Engineer: The target is a bacterial YbaB/EbfC family DNA-binding protein: MFDKLKKLKQLKQIRDSVGGEKVEVLDQGVKVIINGQMQIQEIKLNSELSTEDQERILKDLINRAMSQIQMKIASKVSGMTGFGM

The starting binder is an antibody Fv: VH: QVQLQESGPGLVKPSETLSLTCTVSGGSVKYDYWNWIRQPPGKGLEWIGYVYGSDSTNYNPSLKSRVSVSVDTSKNQFSLNLGSVTAADTAVYYCARAPGIVIYSDDSYSSQTAAYWGQGTLVTVSS VL: QSALTQPASVSGSPGQSITISCTGTSSDIGRYGLVSWYQQHPGKAPKLMIYDVSNRPSGVSNRFSGSKSGNTASLTISGLQAEDEADYYCSSTDSGSDIVFGGGTKLTVL

Co-folded model of the target and the binder:
Amino acid sequence: MFDKLKKLKQLKQIRDSVGGEKVEVLDQGVKVIINGQMQIQEIKLNSELSTEDQERILKDLINRAMSQIQMKIASKVSGMTGFGM
Amino acid sequence: QVQLQESGPGLVKPSETLSLTCTVSGGSVKYDYWNWIRQPPGKGLEWIGYVYGSDSTNYNPSLKSRVSVSVDTSKNQFSLNLGSVTAADTAVYYCARAPGIVIYSDDSYSSQTAAYWGQGTLVTVSS
Amino acid sequence: QSALTQPASVSGSPGQSITISCTGTSSDIGRYGLVSWYQQHPGKAPKLMIYDVSNRPSGVSNRFSGSKSGNTASLTISGLQAEDEADYYCSSTDSGSDIVFGGGTKLTVL
Repeated sequence: MFDKLKKLKQLKQIRDSVGGEKVEVLDQGVKVIINGQMQIQEIKLNSELSTEDQERILKDLINRAMSQIQMKIASKVSGMTGFGM
Repeated sequence: QVQLQESGPGLVKPSETLSLTCTVSGGSVKYDYWNWIRQPPGKGLEWIGYVYGSDSTNYNPSLKSRVSVSVDTSKNQFSLNLGSVTAADTAVYYCARAPGIVIYSDDSYSSQTAAYWGQGTLVTVSS
Repeated sequence: QSALTQPASVSGSPGQSITISCTGTSSDIGRYGLVSWYQQHPGKAPKLMIYDVSNRPSGVSNRFSGSKSGNTASLTISGLQAEDEADYYCSSTDSGSDIVFGGGTKLTVL
């Protein structure tokens, strides 16, 4: 049964095709960059903020970036399979 | 949290320069996008321009020839200058802070969500 | 600069659902995809209700929801209440960096 190998090849092609996609989010000097392979590329902190504020902002930025990169991937994958809406 | 307050003259004569200042507390003007947005009485919102990182500006093309936005980091303020005003520039002027998102791809673009607004100040252009 | 198109007014009865549309082009909503919605009561600054098409800021009721299809974004308010009576503006990015607003929609609760 090689149906799983065909699916793995398709998943790898999708992953490679989205690797150039990036989302950068920033708020109050805190920055997060996430790519289409769901890897955090960069975190920049702002030492002028309290630790509590940095933690809260960083959590919000990571969640926002994850949401947006997932939406971008879904849109790109839909185009690759011939599904538009 | 972050608070913004507009200040400046409420009355400006035609052909003069409209100058406003936004004072920021609970955050620093050297980070993020700092916007000016206006609303003529009874009308909709119009984006004027922003400054990012103290010195990177972008302006509404319809106003670009008359507008500048600047930052004073020592006072934690950013300012609007709109030259050669007419009665059409009568509006409530808002300053706003927008966290940013940038999507990098073949279709790279930015977006700003104005989450923090000042209360607004009415500027009337009248002789 | 192109503006986003909104109906001038919409109305609904308490408890009903209403939808406000925001129509742009393939160069703003249709391409860049990120839409925000603002509520403005008379004499007050706009308040952010929806960002990134469908996300609610902390403190915004789940009666407010957002969606997008093609070049059109929609704000839906369920369980309509008297305090929802306000002006509503959509916003998006034009030309990759310029901010544009819709013309605004007056919501009346009857």

Where do they meet?

Analyst: Binder residues carry HC or LC for heavy or light chain, unprefixed residues are the target's, and numbering is sequential along each chain. CDR-H3 pairs backbone to backbone with a target strand at K22, E24 and L26. CDR-H1 meets the loops around Q28 and E48, while LC faces helical residues R64 and Q68. Every structure and binding verdict here is computed, not measured.

Engineer: The first round is HC Y31R, in CDR-H1, where tyrosine rests against Q28, G29 and N46. Beneficial, detrimental or neutral?

Analyst: Detrimental, by prediction. The complex cannot be placed reliably, so the new contacts are unknown. The flat ring may suit these loops better than a flexible, charged chain.

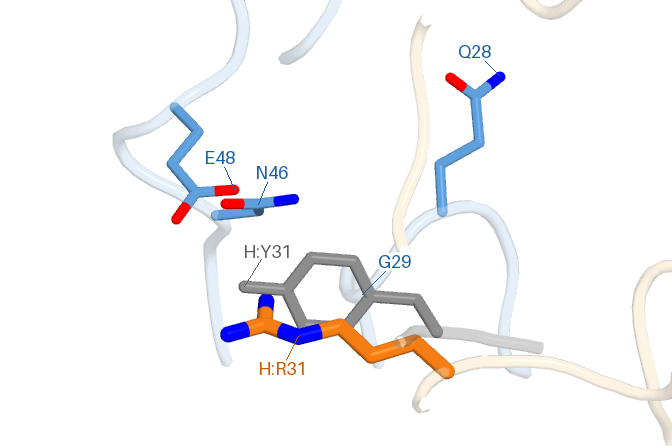
HC Y31R near Q28, G29, N46 and E48, with the old side chain gray, the new one orange and target residues blue. Only one of the repeated predictions is pictured each time, with dashes for its possible hydrogen bonds; the text goes by what most predictions agree on, which may be fewer bonds.

Engineer: HC T113, in CDR-H3, only grazes R64. Is HC T113R bad news for binding?

Analyst: No, the prediction is neutral. Arginine forms a salt bridge with D60 but lies against the positive R64, so attraction and repulsion may cancel. The starting design stays.

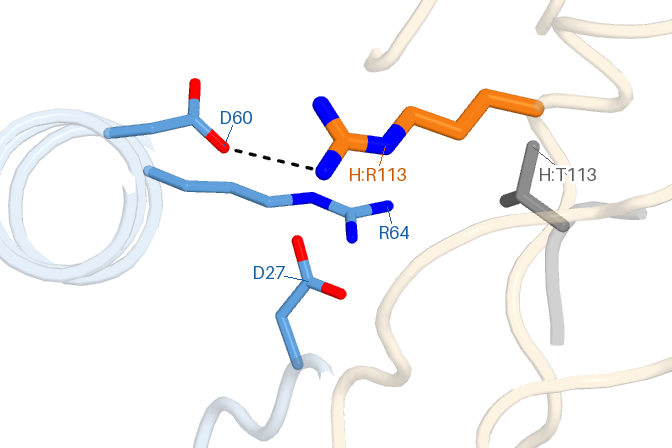
HC T113R with target D27, D60 and R64.

Engineer: HC P99, in CDR-H3, sits against D27. True or false: HC P99T strengthens binding.

Analyst: True, predicted binding improves, making this the best design so far. Threonine also sits against D27, so that contact doesn't explain the gain. Removing proline's constraint may help the neighboring backbone pair with the strand.

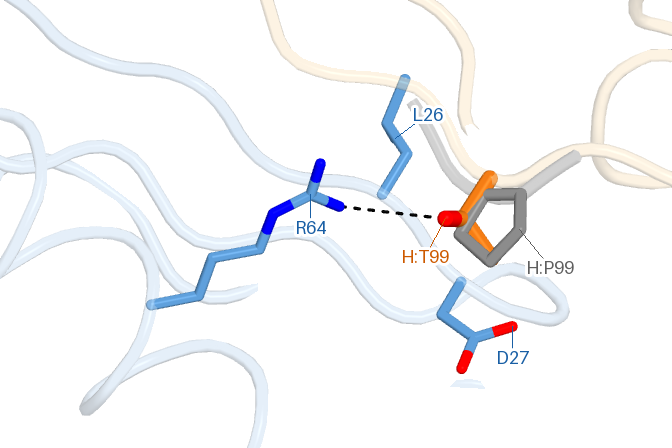
HC P99T with target L26, D27 and R64.

Engineer: LC D52, in CDR-L2, makes a salt bridge with R64 and touches Q68. Briefly, what is the expected effect of LC D52G?

Analyst: It is expected to diminish binding, so aspartate stays. Glycine's backbone hydrogen-bonds to Q68, and nearby residues reach S67 and M71. But R64 loses the salt bridge and its contacts with HC I101 and HC T113, which probably outweighs those gains.

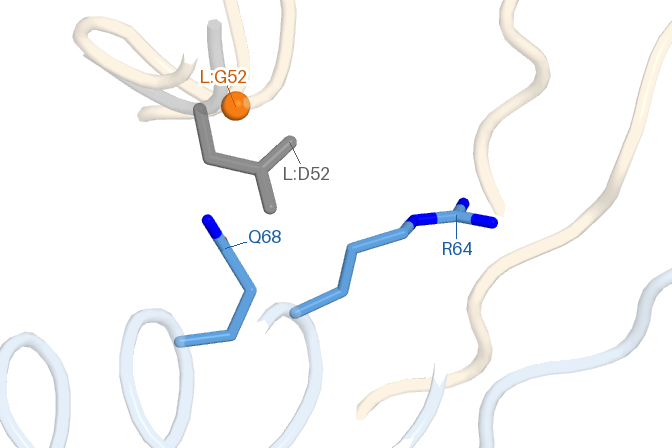
LC D52G with target R64 and Q68.

Engineer: Framework residue LC Y51 leans on R64. Is LC Y51W an upgrade over the best design so far?

Analyst: No, it is modelled as a sideways move and isn't kept. Tryptophan also leans on R64, suggesting either ring serves. CDR-H1 gains hydrogen bonds to Q28, while HC T113 loses its bond to R64.

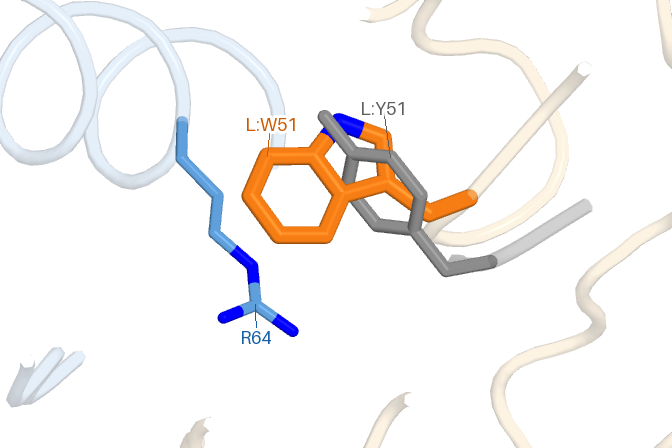
LC Y51W with target R64.

Engineer: LC D52Y replaces the aspartate that pairs with R64 and touches Q68. Which label fits: beneficial, detrimental or neutral?

Analyst: Detrimental to predicted binding, so it is dropped. Tyrosine touches both residues without pairing charges, and HC I101 and HC T113 again lose R64. With small and large replacements both faring worse, the negative charge seems to matter.

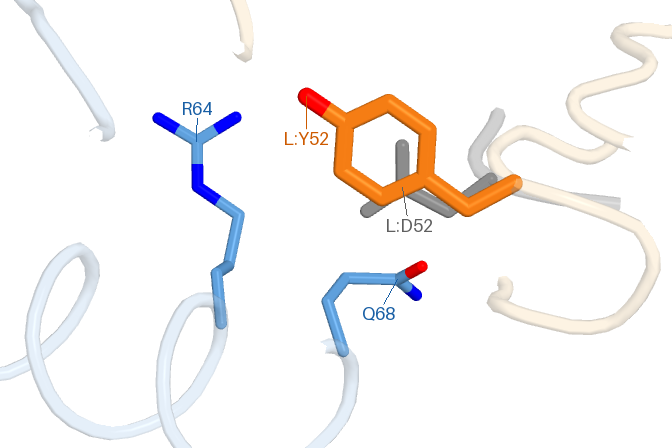
LC D52Y with target R64 and Q68.

Engineer: HC Y104, in CDR-H3, lies against K22 and E24, hydrogen-bonding to E24 and the K22 backbone. Is HC Y104R bad news?

Analyst: Yes, predicted binding suffers, and tyrosine stays. Arginine keeps the backbone bond and forms a salt bridge with E24, but the ring's packing goes and HC I101 leaves V23. Charge pairing apparently cannot replace that fit.

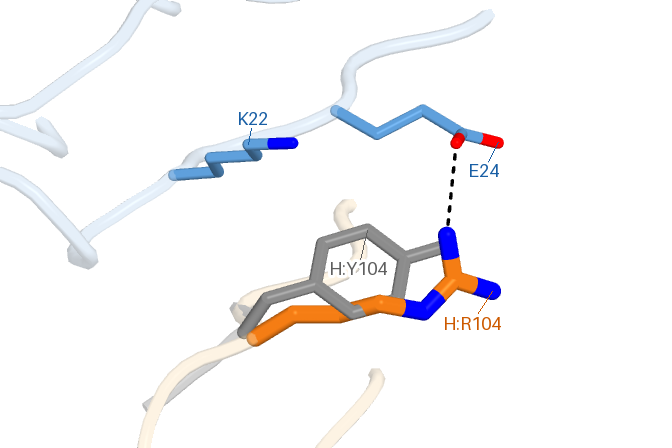
HC Y104R with target K22 and E24.

Engineer: Next door, HC S105 hydrogen-bonds to K72. True or false: HC S105R strengthens binding.

Analyst: False; computed binding is essentially unchanged, so serine remains. Arginine pairs with E24 and the binder shifts, passing the L26 backbone bond from HC G100 to HC I101. It looks like an even exchange of contacts.

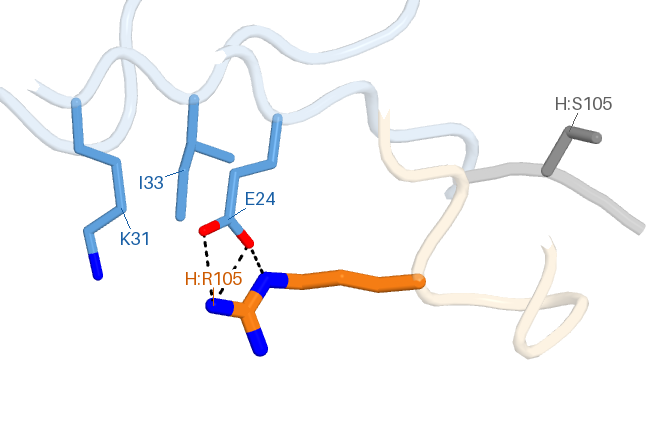
HC S105R with target E24, K31 and I33, the old binder overlaid on the new pose.

Engineer: HC I103, in CDR-H3, contacts V23 and K72. What effect should I expect from HC I103L?

Analyst: Essentially none is expected, and it isn't adopted. Leucine, similarly sized and hydrophobic, reaches the same residues, so the exact branching seems unimportant.

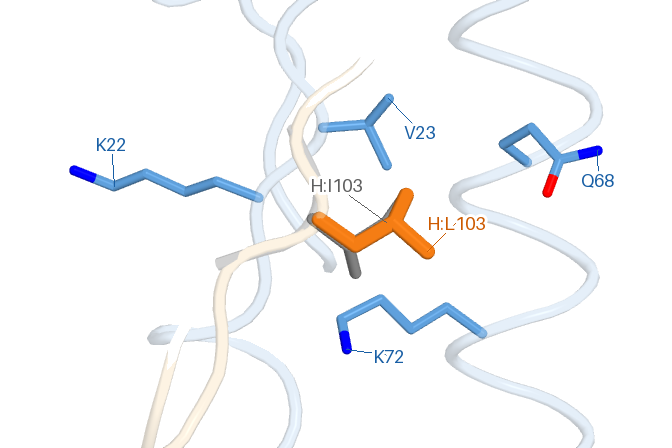
HC I103L with target K22, V23, Q68 and K72.

Engineer: HC Y104K replaces the tyrosine that packs against and bonds with K22 and E24. Is it an upgrade?

Analyst: No, a predicted downgrade, so it is discarded. Lysine retains only the K22 backbone bond, and HC I101 and HC I103 both lose V23. As with arginine, this suggests the ring helps seat the neighboring hydrophobic residues.

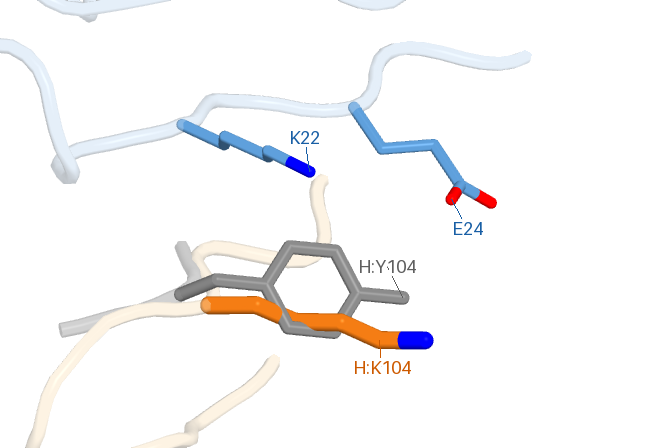
HC Y104K with target K22 and E24.

Engineer: HC G100, in CDR-H3, bonds backbone to backbone with L26. Choose a label for HC G100K: beneficial, detrimental or neutral.

Analyst: Beneficial in the predictions, and it joins HC P99T in the best design so far. Lysine shows only the same backbone bond, but HC Y31 now meets E48, and HC D32 and HC R97 meet Q28. The benefit may be indirect, perhaps from a less flexible loop.

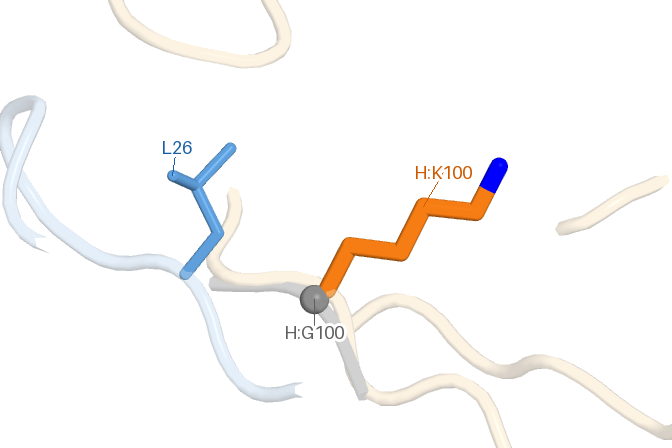
HC G100K with target L26.

Engineer: HC I103 now touches just V23. Is HC I103Y bad news for binding?

Analyst: No, the modelled effect is neutral, and isoleucine stays. Tyrosine hydrogen-bonds to E21 and spreads across E21, K22, V23, I69 and K72. The contacts don't explain why that wider reach brings no gain.

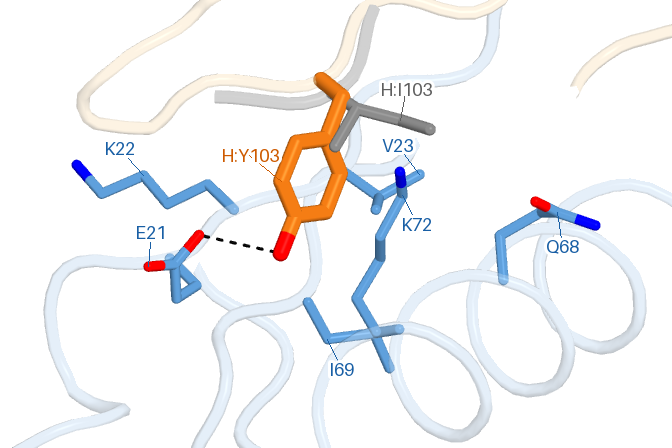
HC I103Y with target E21, K22, V23, Q68, I69 and K72.

Engineer: HC S105 still hydrogen-bonds to K72. True or false: HC S105D strengthens binding.

Analyst: False; predicted binding is about the same, so it isn't carried forward. Aspartate makes a salt bridge with K72 but sits near the negative E21, which may offset it.

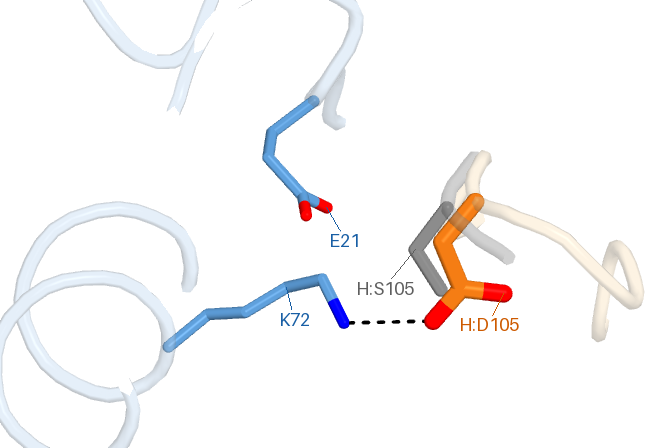
HC S105D with target E21 and K72.

Engineer: HC I101, in CDR-H3, nestles among V23, V25, R64 and Q68. In short, what is expected of HC I101L?

Analyst: No real change in binding is expected, so isoleucine remains. Leucine keeps all those contacts and probably fills the space between strand and helix equally well.

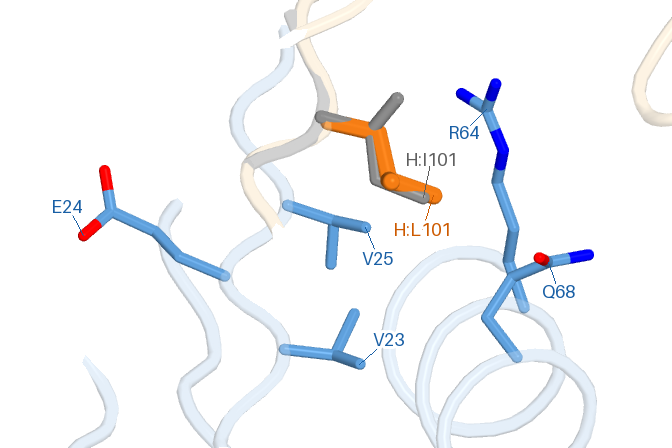
HC I101L with target V23, E24, V25, R64 and Q68.

Engineer: LC G33, in CDR-L1, has no consistent contact with the target. Is LC G33N an upgrade?

Analyst: Yes, a predicted upgrade, and it enters the best design so far. Asparagine rests on M71 and makes a backbone hydrogen bond to Q68, while LC D52 gains packing with R64 and a bond to Q68. A broader hold on the helix is the likely reason.

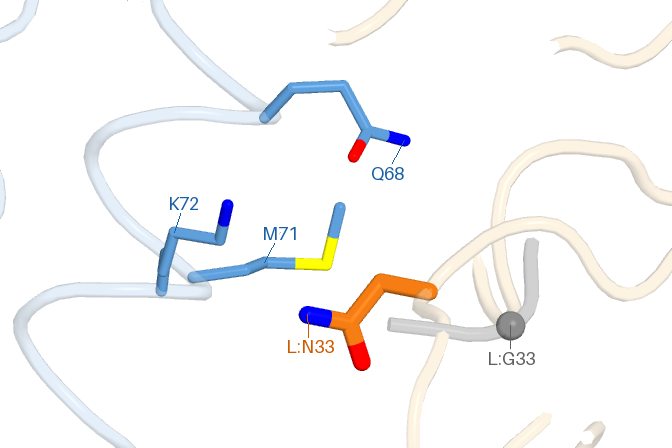
LC G33N with target Q68, M71 and K72, the old binder overlaid on the new pose.

Engineer: HC I101Y puts a ring where isoleucine meets V23, V25, R64 and Q68. Beneficial, detrimental or neutral?

Analyst: Neutral, as computed, and it isn't kept. Tyrosine hydrogen-bonds to R64 but loses V23, and R64 parts from LC D52 and HC T113. The new bond may compensate for those losses.

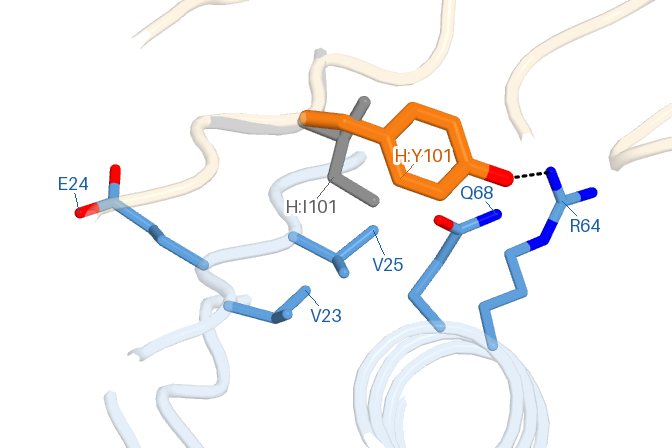
HC I101Y with target V23, E24, V25, R64 and Q68.

Engineer: Which design is best overall?

Analyst: The one combining HC P99T, HC G100K and LC G33N. It is predicted to be far better than the start, with a confidently modelled interface: VH: QVQLQESGPGLVKPSETLSLTCTVSGGSVKYDYWNWIRQPPGKGLEWIGYVYGSDSTNYNPSLKSRVSVSVDTSKNQFSLNLGSVTAADTAVYYCARATKIVIYSDDSYSSQTAAYWGQGTLVTVSS VL: QSALTQPASVSGSPGQSITISCTGTSSDIGRYNLVSWYQQHPGKAPKLMIYDVSNRPSGVSNRFSGSKSGNTASLTISGLQAEDEADYYCSSTDSGSDIVFGGGTKLTVL

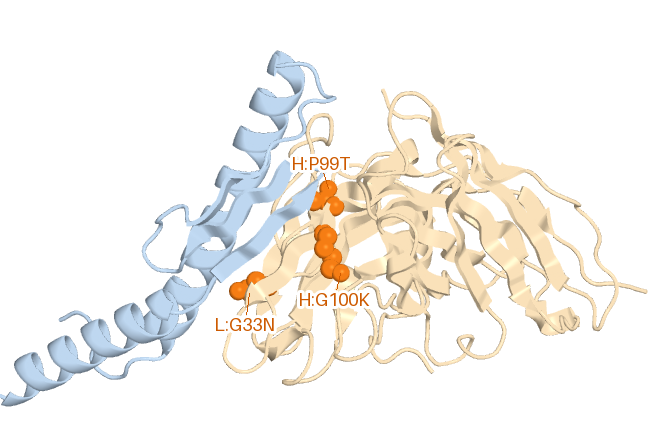
The final complex, with the target pale blue, the binder pale orange and side chains that differ from the start as orange spheres.

Engineer: What does this target want from a binder?

Analyst: The predictions favor a CDR-H3 that pairs with the target strand through the backbones of HC K100, HC V102 and HC Y104. They prefer threonine to proline at HC 99, lysine to glycine at HC 100, and tyrosine at HC 104 to lie across K22 and E24. Isoleucine serves for packing at HC 101 and HC 103, with leucine or tyrosine doing about as well.

On the helix, they favor aspartate at LC 52 facing R64 and asparagine at LC 33 by Q68 and M71, while tyrosine or tryptophan suits LC 51. At the loops, they favor tyrosine at HC 31. The salt bridges from HC K30 to E48 and HC R97 to D27 persist, though no mutation tests them.

The predictions argue against removing the charge at LC 52 or trading the rings at HC 31 and HC 104 for long, positive side chains. They also give little reason to chase new salt bridges on this mixed-charge surface, since those at HC 104, HC 105 and HC 113 bring no computed gain.